# Fitting an antibody to a head-tail adaptor protein

The binder, an antibody Fv, covers a largely hydrophobic N-terminal helix and a nearby charged loop on the head-tail adaptor protein of Rhodobacterales.

Target sequence: MNAFATAMNMIFTDPNMAMDAIWFTGGTGPGVAIRVIRKSSDEITPFGAGRIQSETTQIDARVADMPTPASGDQIRIGQEDFILQGDPKLDRERLIWTLNTRTP

Starting antibody: VH: EVQLQQSGPGLVKPSQTLSLTCAISGDSITGSYSLWNWIRQSPSRGLEWLGRTIYAGEWVNDYAVSVKSRITINPDTSKNQFSLQLNSVTPEDTAVYYCARSVLSLFEGGPSFTIDVWGQGTMVTVSS VL: QAVVTQPASVSGSPGQSITISCTGTSSDIGDRGYISWYQQHPGKAPKLIIYETSKRASGISYRFSGSKSGNTASLTISGLQAEDEANYYCSSSDYPWSFGGGTKVTVL

The two are predicted to dock like this:
């Protein structure tokens, strides 16, 4: 395991950076327990006098934990559900998925 | 403030071993999510990354393919420093050598590392 | 091997704005790449000025800005000053081992 892969594994096992989640392929079965990083949906769009909060959430997951993510899959974090949308993005080392999601 | 201070000889004969040391102040070498790098710069190759190390309960190293057979990076936690050894040097290894810290960034597009602190550089000439 | 390309030199007069390009592939710059920019004065180590394509490092003047469009990242220096004369390097943040060849900025 190289230093980059080691750093990624440290991040996903750190309780201050990553959290427990369940991945549901196709919405059936008990799901697969994984570790994810949830990124803020605080994307701000200036709009005259106010802000519009995005409902889009980005989630990072290790390829080893989630080998076949697909649009329409679900990720549950605590009591919140997220639906994968669009194609998952892979990093250059092919170790980390970046997943765009929406709330149901 | 994090600072990296380099030391080591500036002249090395061909076939010998190049050895440099980087001392860290303002940060711990075992600090989370920091990678400790060696990079060199020459007119013919520009900036060239050589290798890095990270502490994760044990030390894990990456080396550039171009130098993988000749390079060793040795951390020393008691001195808060890390060293570079490059064996069997030739005149093509003549360069300014830098140690550098890279740190984690978490953003859209996923986690990545950015070099944020450089040592002062050491000019190493490989010549008879 | 370097996968990003920079012009060898760019010049401008004091007070003008200049732009340095950094062109690569879609995997280096496009949808998935982050770009860092480094300033290097003669005889000095490189210094981080821009990370994550557009964010200024701590203590870096607002005259420095970064952007990306397609497979090209750009560093813009507005209000050009004599101390901006230096070499400037781009690098992929996902590939700290991938540096551009550098651009010499000359202030006329």
């Amino acid at each position: 395991m190289n230093a980059f892969a080691t750093a990624m594994n440290m991040i996903f096992t750190d309780p201050n950076m990553a959290m427990d989640a369940i991945w549901f392929t196709g919405g059936t079965g008990p799901g697969v327990a994984i570790r994810v990083i949830r990124k803020s949906s605080d994307e701000i769009t200036p709009f005259g006098a106010g802000r519009i909060q995005s409902e889009t959430t980005q989630i990072d997951a290790r390829v080893a934990d989630m080998p076949t993510p697909a649009s329409g899959d679900q990720i549950r974090i605590g009591q919140e559900d997220f639906i994968l949308q669009g194609d998952p993005k892979l990093d250059r080392e092919r170790l980390i998925w970046t997943l765009n999601t929406r709330t149901p | 403030e994090v600072q990296l201070q380099q030391s080591g000889p500036g002249l090395v004969k061909p076939s010998q071993t190049l050895s440099l040391t980087c001392a860290i102040s303002g940060d711990s070498i075992t600090g989370s999510y920091s990678l400790w790098n060696w990079i060199r710069q020459s007119p013919s190759r520009g900036l060239e990354w050589l290798g890095r190390t990270i502490y994760a309960g044990e030390w894990v190293n990456d080396y550039a393919v171009s130098v993988k057979s000749r390079i060793t990076i040795n951390p020393d936690t008691s001195k808060n420093q890390f060293s570079l050894q490059l064996n069997s040097v030739t005149p093509e290894d003549t360069a300014v050598y830098y140690c550098a810290r890279s740190v984690l960034s978490l953003f859209e597009g996923g986690p990545s590392f950015t070099i944020d602190v450089w040592g002062q550089g050491t000019m190493v000439t490989v010549s008879s | 091997q370097a996968v990003v390309t920079q012009p060898a030199s760019v010049s401008g007069s004091p007070g003008q704005s200049i732009t340095i390009s950094c062109t690569g592939t879609s995997s280096d710059i496009g949808d998935r790449g982050y770009i860092s920019w480094y300033q290097q004065h003669p005889g000095k180590a490189p210094k981080l000025i821009i990370y994550e394509t557009s964010k200024r490092a701590s203590g870096i003047s607002y005259r420095f800005s970064g952007s990306k469009s397609g497979n090209t990242a750009s560093l813009t220096i507005s209000g050009l000053q004599a101390e901006d004369e230096a070499n400037y390097y781009c690098s992929s943040s996902d590939y700290p081992w991938s540096f551009g060849g550098g651009t010499k900025v000359t202030v006329l």

All structures and binding changes here are computational predictions, not observations. Antibody residues are marked HC (heavy chain) or LC (light chain); unmarked residues are the target's. Numbering is sequential along each chain. Each variant is compared with the parent sequence, the best design so far.

## 1. HC Y33N, LC D31E

HC Tyr33 lies against Met10, Ile11 and Met17 and hydrogen-bonds to Asp14, while LC Asp31 grazes Lys89. This variant is predicted to perform worse than the parent sequence. No reliable pose emerges, but asparagine probably cannot replace the ring's hydrophobic packing.

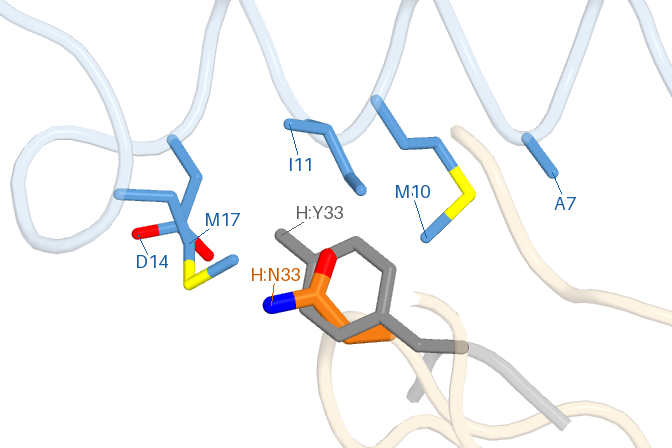
HC Y33N, old side chain gray and new orange, with target Met10, Ile11, Asp14 and Met17 in blue. Throughout, dashed lines are the polar contacts of just the one model drawn; the text goes by what most predictions agree on, which may be fewer bonds.

## 2. HC Y55I, V60T, E108Q

HC Val60 contacts Asn2, Ala3 and Thr6; HC Tyr55 brushes Met10, and HC Glu108 skims Lys39 and Gln58. In modelled binding, the variant underperforms the parent sequence. Its placement is uncertain, though threonine's hydroxyl may suit the helix poorly.

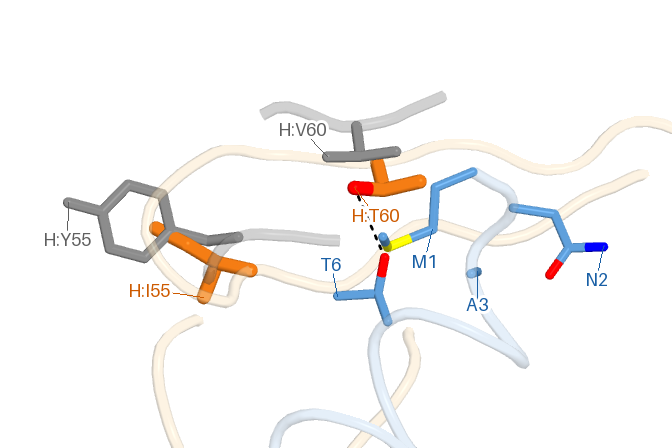
HC V60T and Y55I, with Asn2, Ala3 and Thr6.

## 3. HC E108Q, LC D28E, LC I29P

LC Asp28 forms a salt bridge with Arg92, HC Glu108 is peripheral, and LC Ile29 has no stable contact. Should the binder carry these substitutions, its predicted affinity falls. No clear pose results; a longer acid or a rigid proline might disturb the loop facing Arg92.

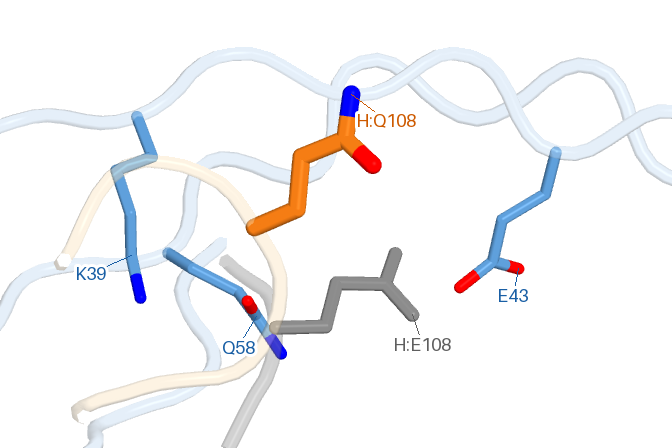
HC E108Q, with Lys39, Glu43 and Gln58.

## 4. HC L35I, HC L104I, LC R32K

HC Leu35 touches Ala3, and HC Leu104 meets Ile11 and Met17. LC Arg32 lies along Lys89 and Leu90, hydrogen-bonding to the latter's backbone. The computed outcome is a decline in binding, without a dependable pose. Charge and hydrophobicity are preserved, so side-chain shape probably matters.

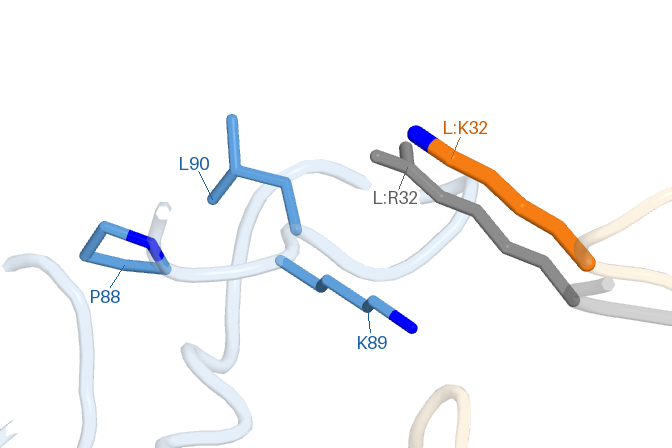
LC R32K, with Pro88, Lys89 and Leu90.

## 5. HC S32K, E108S

HC Ser32 makes no lasting contact, and HC Glu108 skims Lys39 and Gln58. If these substitutions are introduced, binding is predicted to improve, and both carry forward.

HC Lys32 forms a salt bridge with Asp14, HC Ser108 grazes Asp42, and LC Arg32 loses its packing against Leu90. The new charge pair plausibly helps, although neither substitution is tested alone.

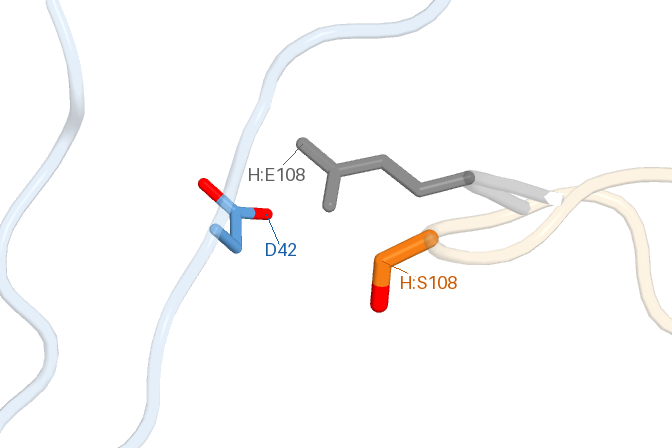
HC E108S with Asp42, the old binder overlaid on the new pose.

## 6. HC F107V, HC P111L, LC P96N

HC Pro111 rests on Met8, while HC Phe107 brushes Lys39 and LC Pro96 brushes Glu93. This variant is expected to bind about as well as the parent sequence, which stays.

HC Leu111 reaches Phe4, Met8 and Ile96, the HC Val107 backbone hydrogen-bonds to Lys39, and LC Asn96 is disengaged. Losses elsewhere, including HC Tyr33 packing against Asp14 and Met17, may offset the gains.

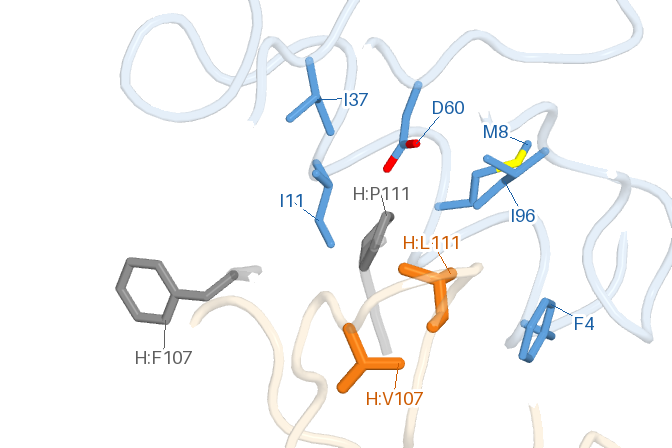
HC P111L and F107V, with Phe4, Met8, Ile37 and Ile96.

## 7. HC I54V, L104V, L106R

HC Ile54 covers Ala3 and Ala7, HC Leu104 touches Ile11, and HC Leu106 meets Met17. Against the target, the variant is predicted to perform worse than the parent sequence. Its pose is unresolved, but shorter side chains and an added charge probably fit this hydrophobic surface poorly.

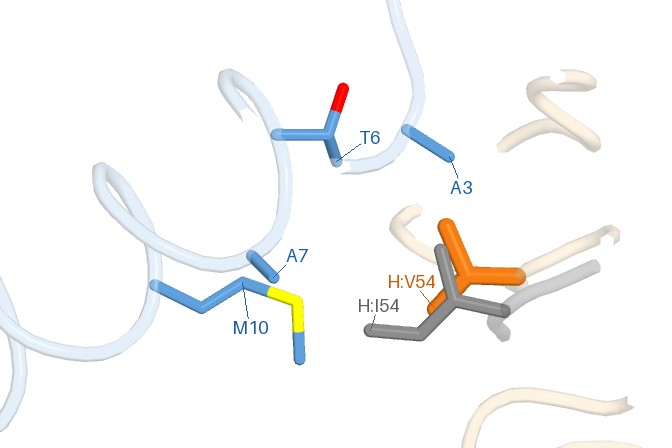
HC I54V, with Ala3, Thr6, Ala7 and Met10.

## 8. HC I54F, HC P111L, LC G33T

HC Ile54 contacts Ala3 and Ala7, HC Pro111 contacts Met8, and LC Gly33 has no regular partner. In predicted binding, the variant outperforms the parent sequence and replaces it.

HC Phe54 additionally reaches Met10, HC Leu111 nestles among Phe4, Ala7, Met8 and Ile96, and LC Thr33 hydrogen-bonds to Arg92. Fuller hydrophobic packing likely helps, but HC P111L also appears in the neutral variant 6, so it may not suffice alone.

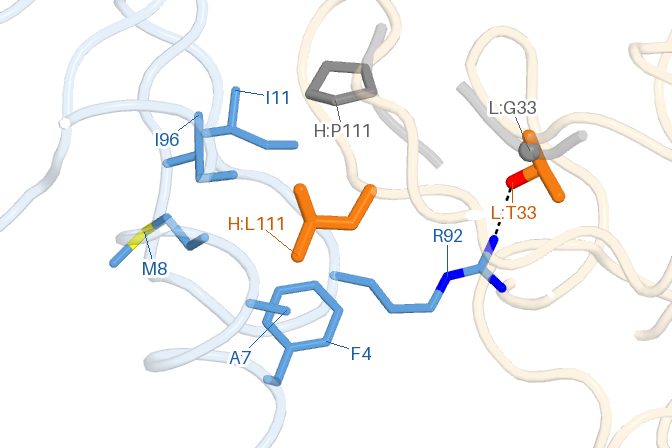
HC P111L and LC G33T with Phe4, Met8, Arg92 and Ile96, the old binder overlaid on the new pose.

## 9. HC F107Y, HC L111R, LC R32K

HC Leu111 occupies the patch around Phe4 and Met8, HC Phe107 grazes Lys39 and Asp60, and LC Arg32 hydrogen-bonds to Thr98 and the Leu90 backbone. Should the binder carry these substitutions, its computed affinity falls sharply. No trustworthy pose remains; placing arginine in a hydrophobic patch is a likely cost.

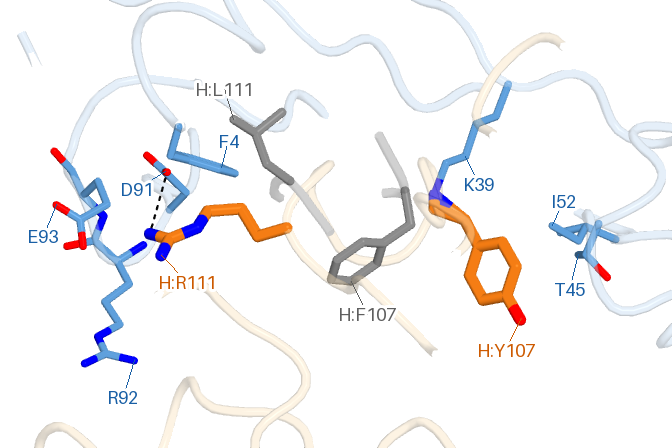
HC L111R and F107Y, with Phe4, Lys39, Asp91 and Arg92.

## 10. HC Y55T, HC L106V, LC D28A

HC Tyr55 brushes Met10, HC Leu106 contacts Ile11, Phe12 and Ile37, and the LC Asp28 backbone hydrogen-bonds to Arg92. The predicted outcome is a decline in binding.

HC Thr55 still brushes Met10, while HC Val106 meets Ile11 and Met17. LC Ala28 disengages, and LC Thr33 loses its bond to Arg92. A looser hold on that arginine and valine's shorter reach may both contribute.

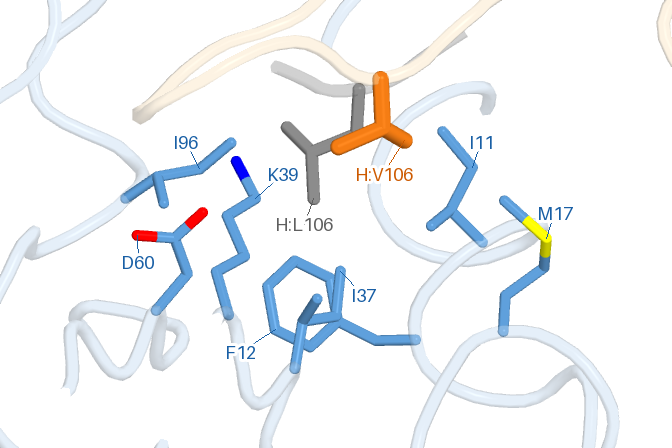
HC L106V, with Ile11, Phe12, Met17 and Ile37.

## 11. HC V60R, HC G109L, LC Y95T

HC Val60 touches Ala3 and Thr6, the HC Gly109 backbone hydrogen-bonds to Asp60 and Thr98, and LC Tyr95 leans on Phe4. If these substitutions are introduced, modelled binding weakens greatly. Without a credible pose, crowding at the former glycine and loss of the aromatic ring are only possible explanations.

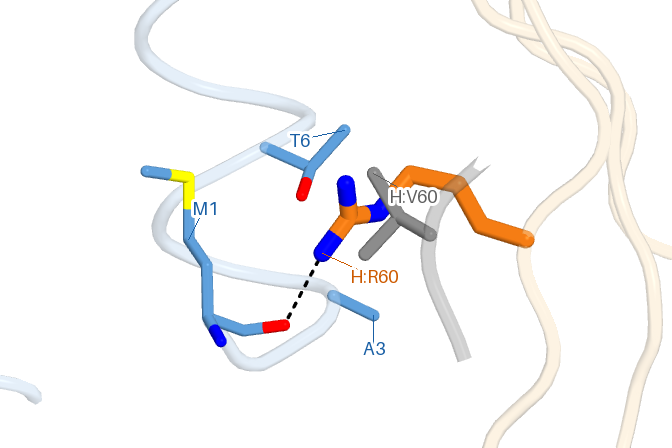
HC V60R, with Met1, Ala3 and Thr6.

## 12. HC F54M, A56F

HC Phe54 spans Ala3, Ala7 and Met10, and HC Ala56 also touches Met10. This variant is expected to bind far less tightly than the parent sequence. Its geometry is uncertain, but relocating the ring may leave a gap at one site and crowd the other.

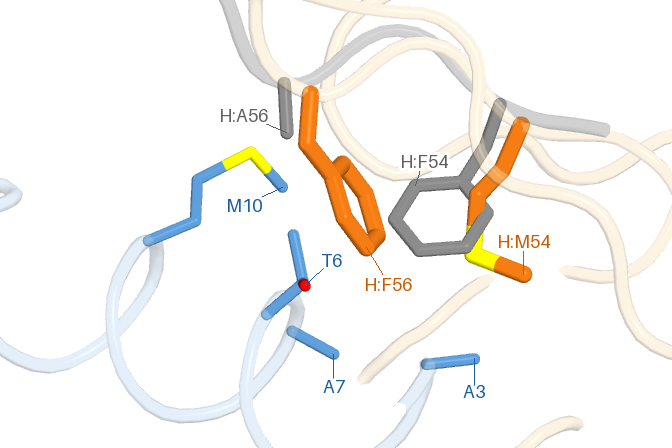
HC A56F and F54M, with Ala3, Thr6, Ala7 and Met10.

## 13. HC F107V, HC G110R, LC Y95F

HC Phe107 skims Lys39 and Asp60, HC Gly110 grazes Asp91, and LC Tyr95 contacts Phe4. The variant is predicted to perform far better than the parent sequence, and all three substitutions carry forward.

LC Phe95 lies against both Phe4 and Arg92, perhaps fitting more easily without the hydroxyl. HC Val107 has no stable contact, and HC Arg110 sits near Arg92, a normally repulsive pairing. These contacts do not explain so large a gain.

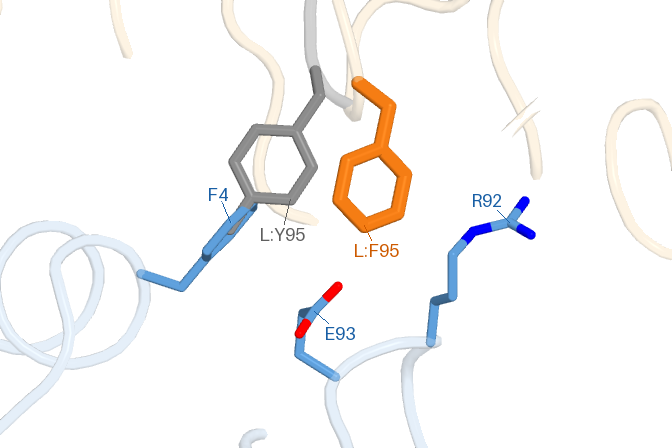
LC Y95F, with Phe4, Arg92 and Glu93.

## 14. HC L104V, HC G109L, LC S27E

HC Leu104 contacts Ala7 and Ile11. The backbones of HC Gly109 and LC Ser27 hydrogen-bond to Asp60 and Arg92, respectively. In computed binding, the variant greatly underperforms the parent sequence and lacks a settled pose. As in variant 11, leucine may disfavor a loop shape that glycine allows.

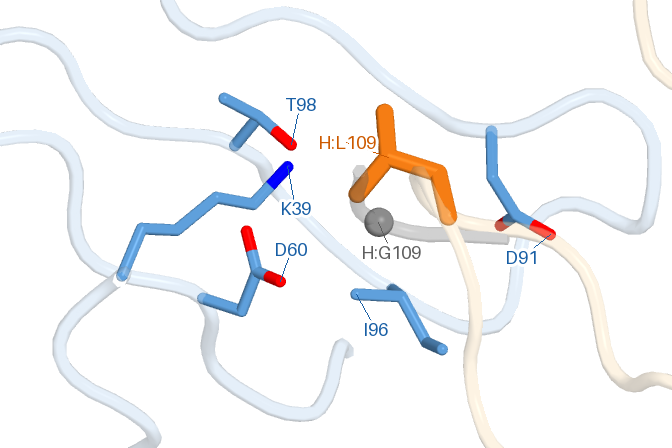
HC G109L, with Lys39, Asp60 and Thr98.

## 15. HC K32L, HC F54H, LC D28N

HC Lys32 and LC Asp28 form salt bridges with Asp14 and Arg92, respectively, while HC Phe54 covers Ala3, Thr6 and Met10. Should the binder carry these substitutions, its predicted affinity drops steeply. No reliable pose is found, but removing the charges and making the ring more polar could each hurt.

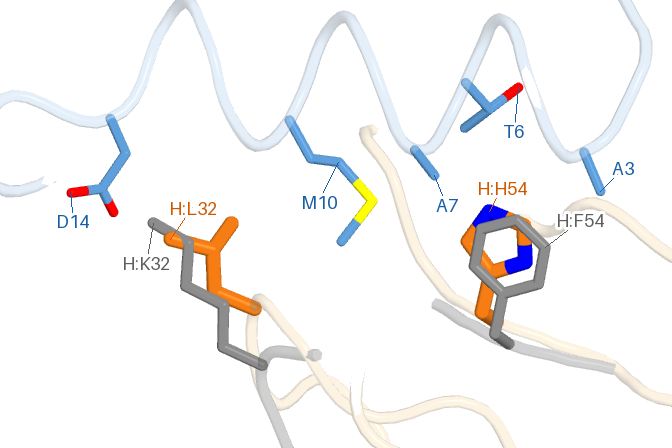
HC F54H and K32L, with Ala3, Thr6, Met10 and Asp14.

## 16. HC F54W, HC G109N, LC F95D

HC Phe54 covers Ala3, Thr6 and Met10, the HC Gly109 backbone bonds to Asp60, and LC Phe95 contacts Phe4 and Arg92. The modelled outcome is a large decline in binding.

HC Trp54 shifts to Thr6 and Ala7, HC Asn109 hydrogen-bonds to Thr98 instead, and LC Asp95 keeps only Phe4. HC Ala56 loses Met10, and HC Tyr33 loses its bond to that residue's backbone, suggesting that the bulkier ring may unsettle the fit along the helix.

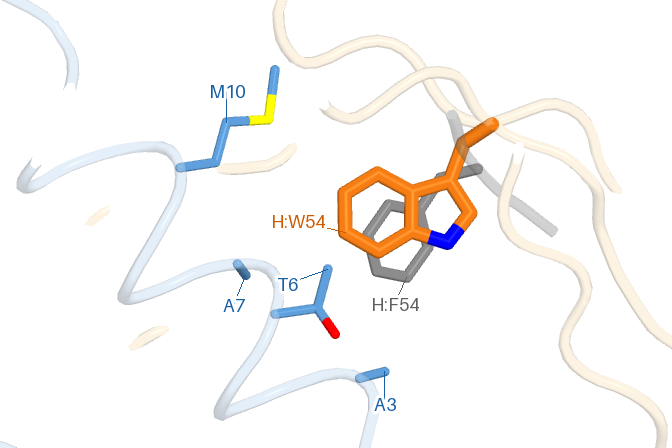
HC F54W, with Ala3, Thr6, Ala7 and Met10.

## What this target wants

Variant 13 is the best overall, with far better predicted binding than the start and a moderately confident interface. It carries HC S32K, I54F, F107V, E108S, G110R and P111L, plus LC G33T and Y95F.

Final antibody: VH: EVQLQQSGPGLVKPSQTLSLTCAISGDSITGKYSLWNWIRQSPSRGLEWLGRTFYAGEWVNDYAVSVKSRITINPDTSKNQFSLQLNSVTPEDTAVYYCARSVLSLVSGRLSFTIDVWGQGTMVTVSS VL: QAVVTQPASVSGSPGQSITISCTGTSSDIGDRTYISWYQQHPGKAPKLIIYETSKRASGISYRFSGSKSGNTASLTISGLQAEDEANYYCSSSDFPWSFGGGTKVTVL

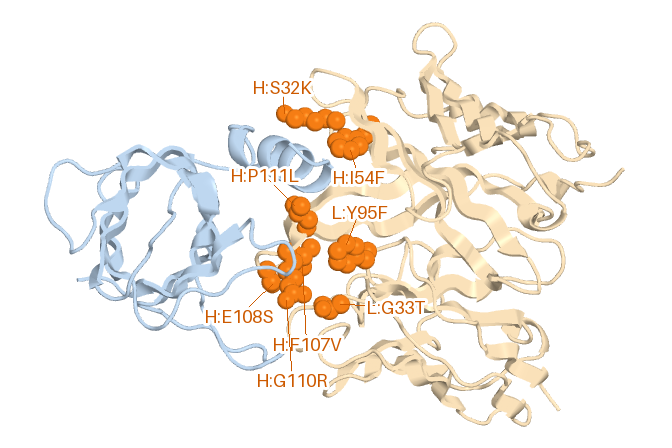
The final complex, target pale blue and binder pale orange, with side chains that differ from the start as orange spheres.

Because substitutions come in groups, preferences at single positions are inferences. Along the helix, the predictions favor close-fitting hydrophobic side chains: rings at HC Tyr33, HC Phe54, HC Phe113, LC Phe95 and LC Trp97, leucines at HC 104, 106 and 111, and a small HC Ala56.

Around this core they favor complementary charges, with HC Lys32 facing Asp14, and LC Asp28 and LC Asp94 facing Arg92. They also favor keeping HC Gly109, whose backbone bonds to Asp60, and LC Arg32, which bonds to the Leu90 backbone.

The predictions argue against putting charges into the hydrophobic contacts, shortening the leucines, removing the salt bridges or enlarging HC Gly109. At HC 54, bulk or aromaticity alone appears insufficient: variants replacing phenylalanine with methionine, histidine or tryptophan all fare far worse.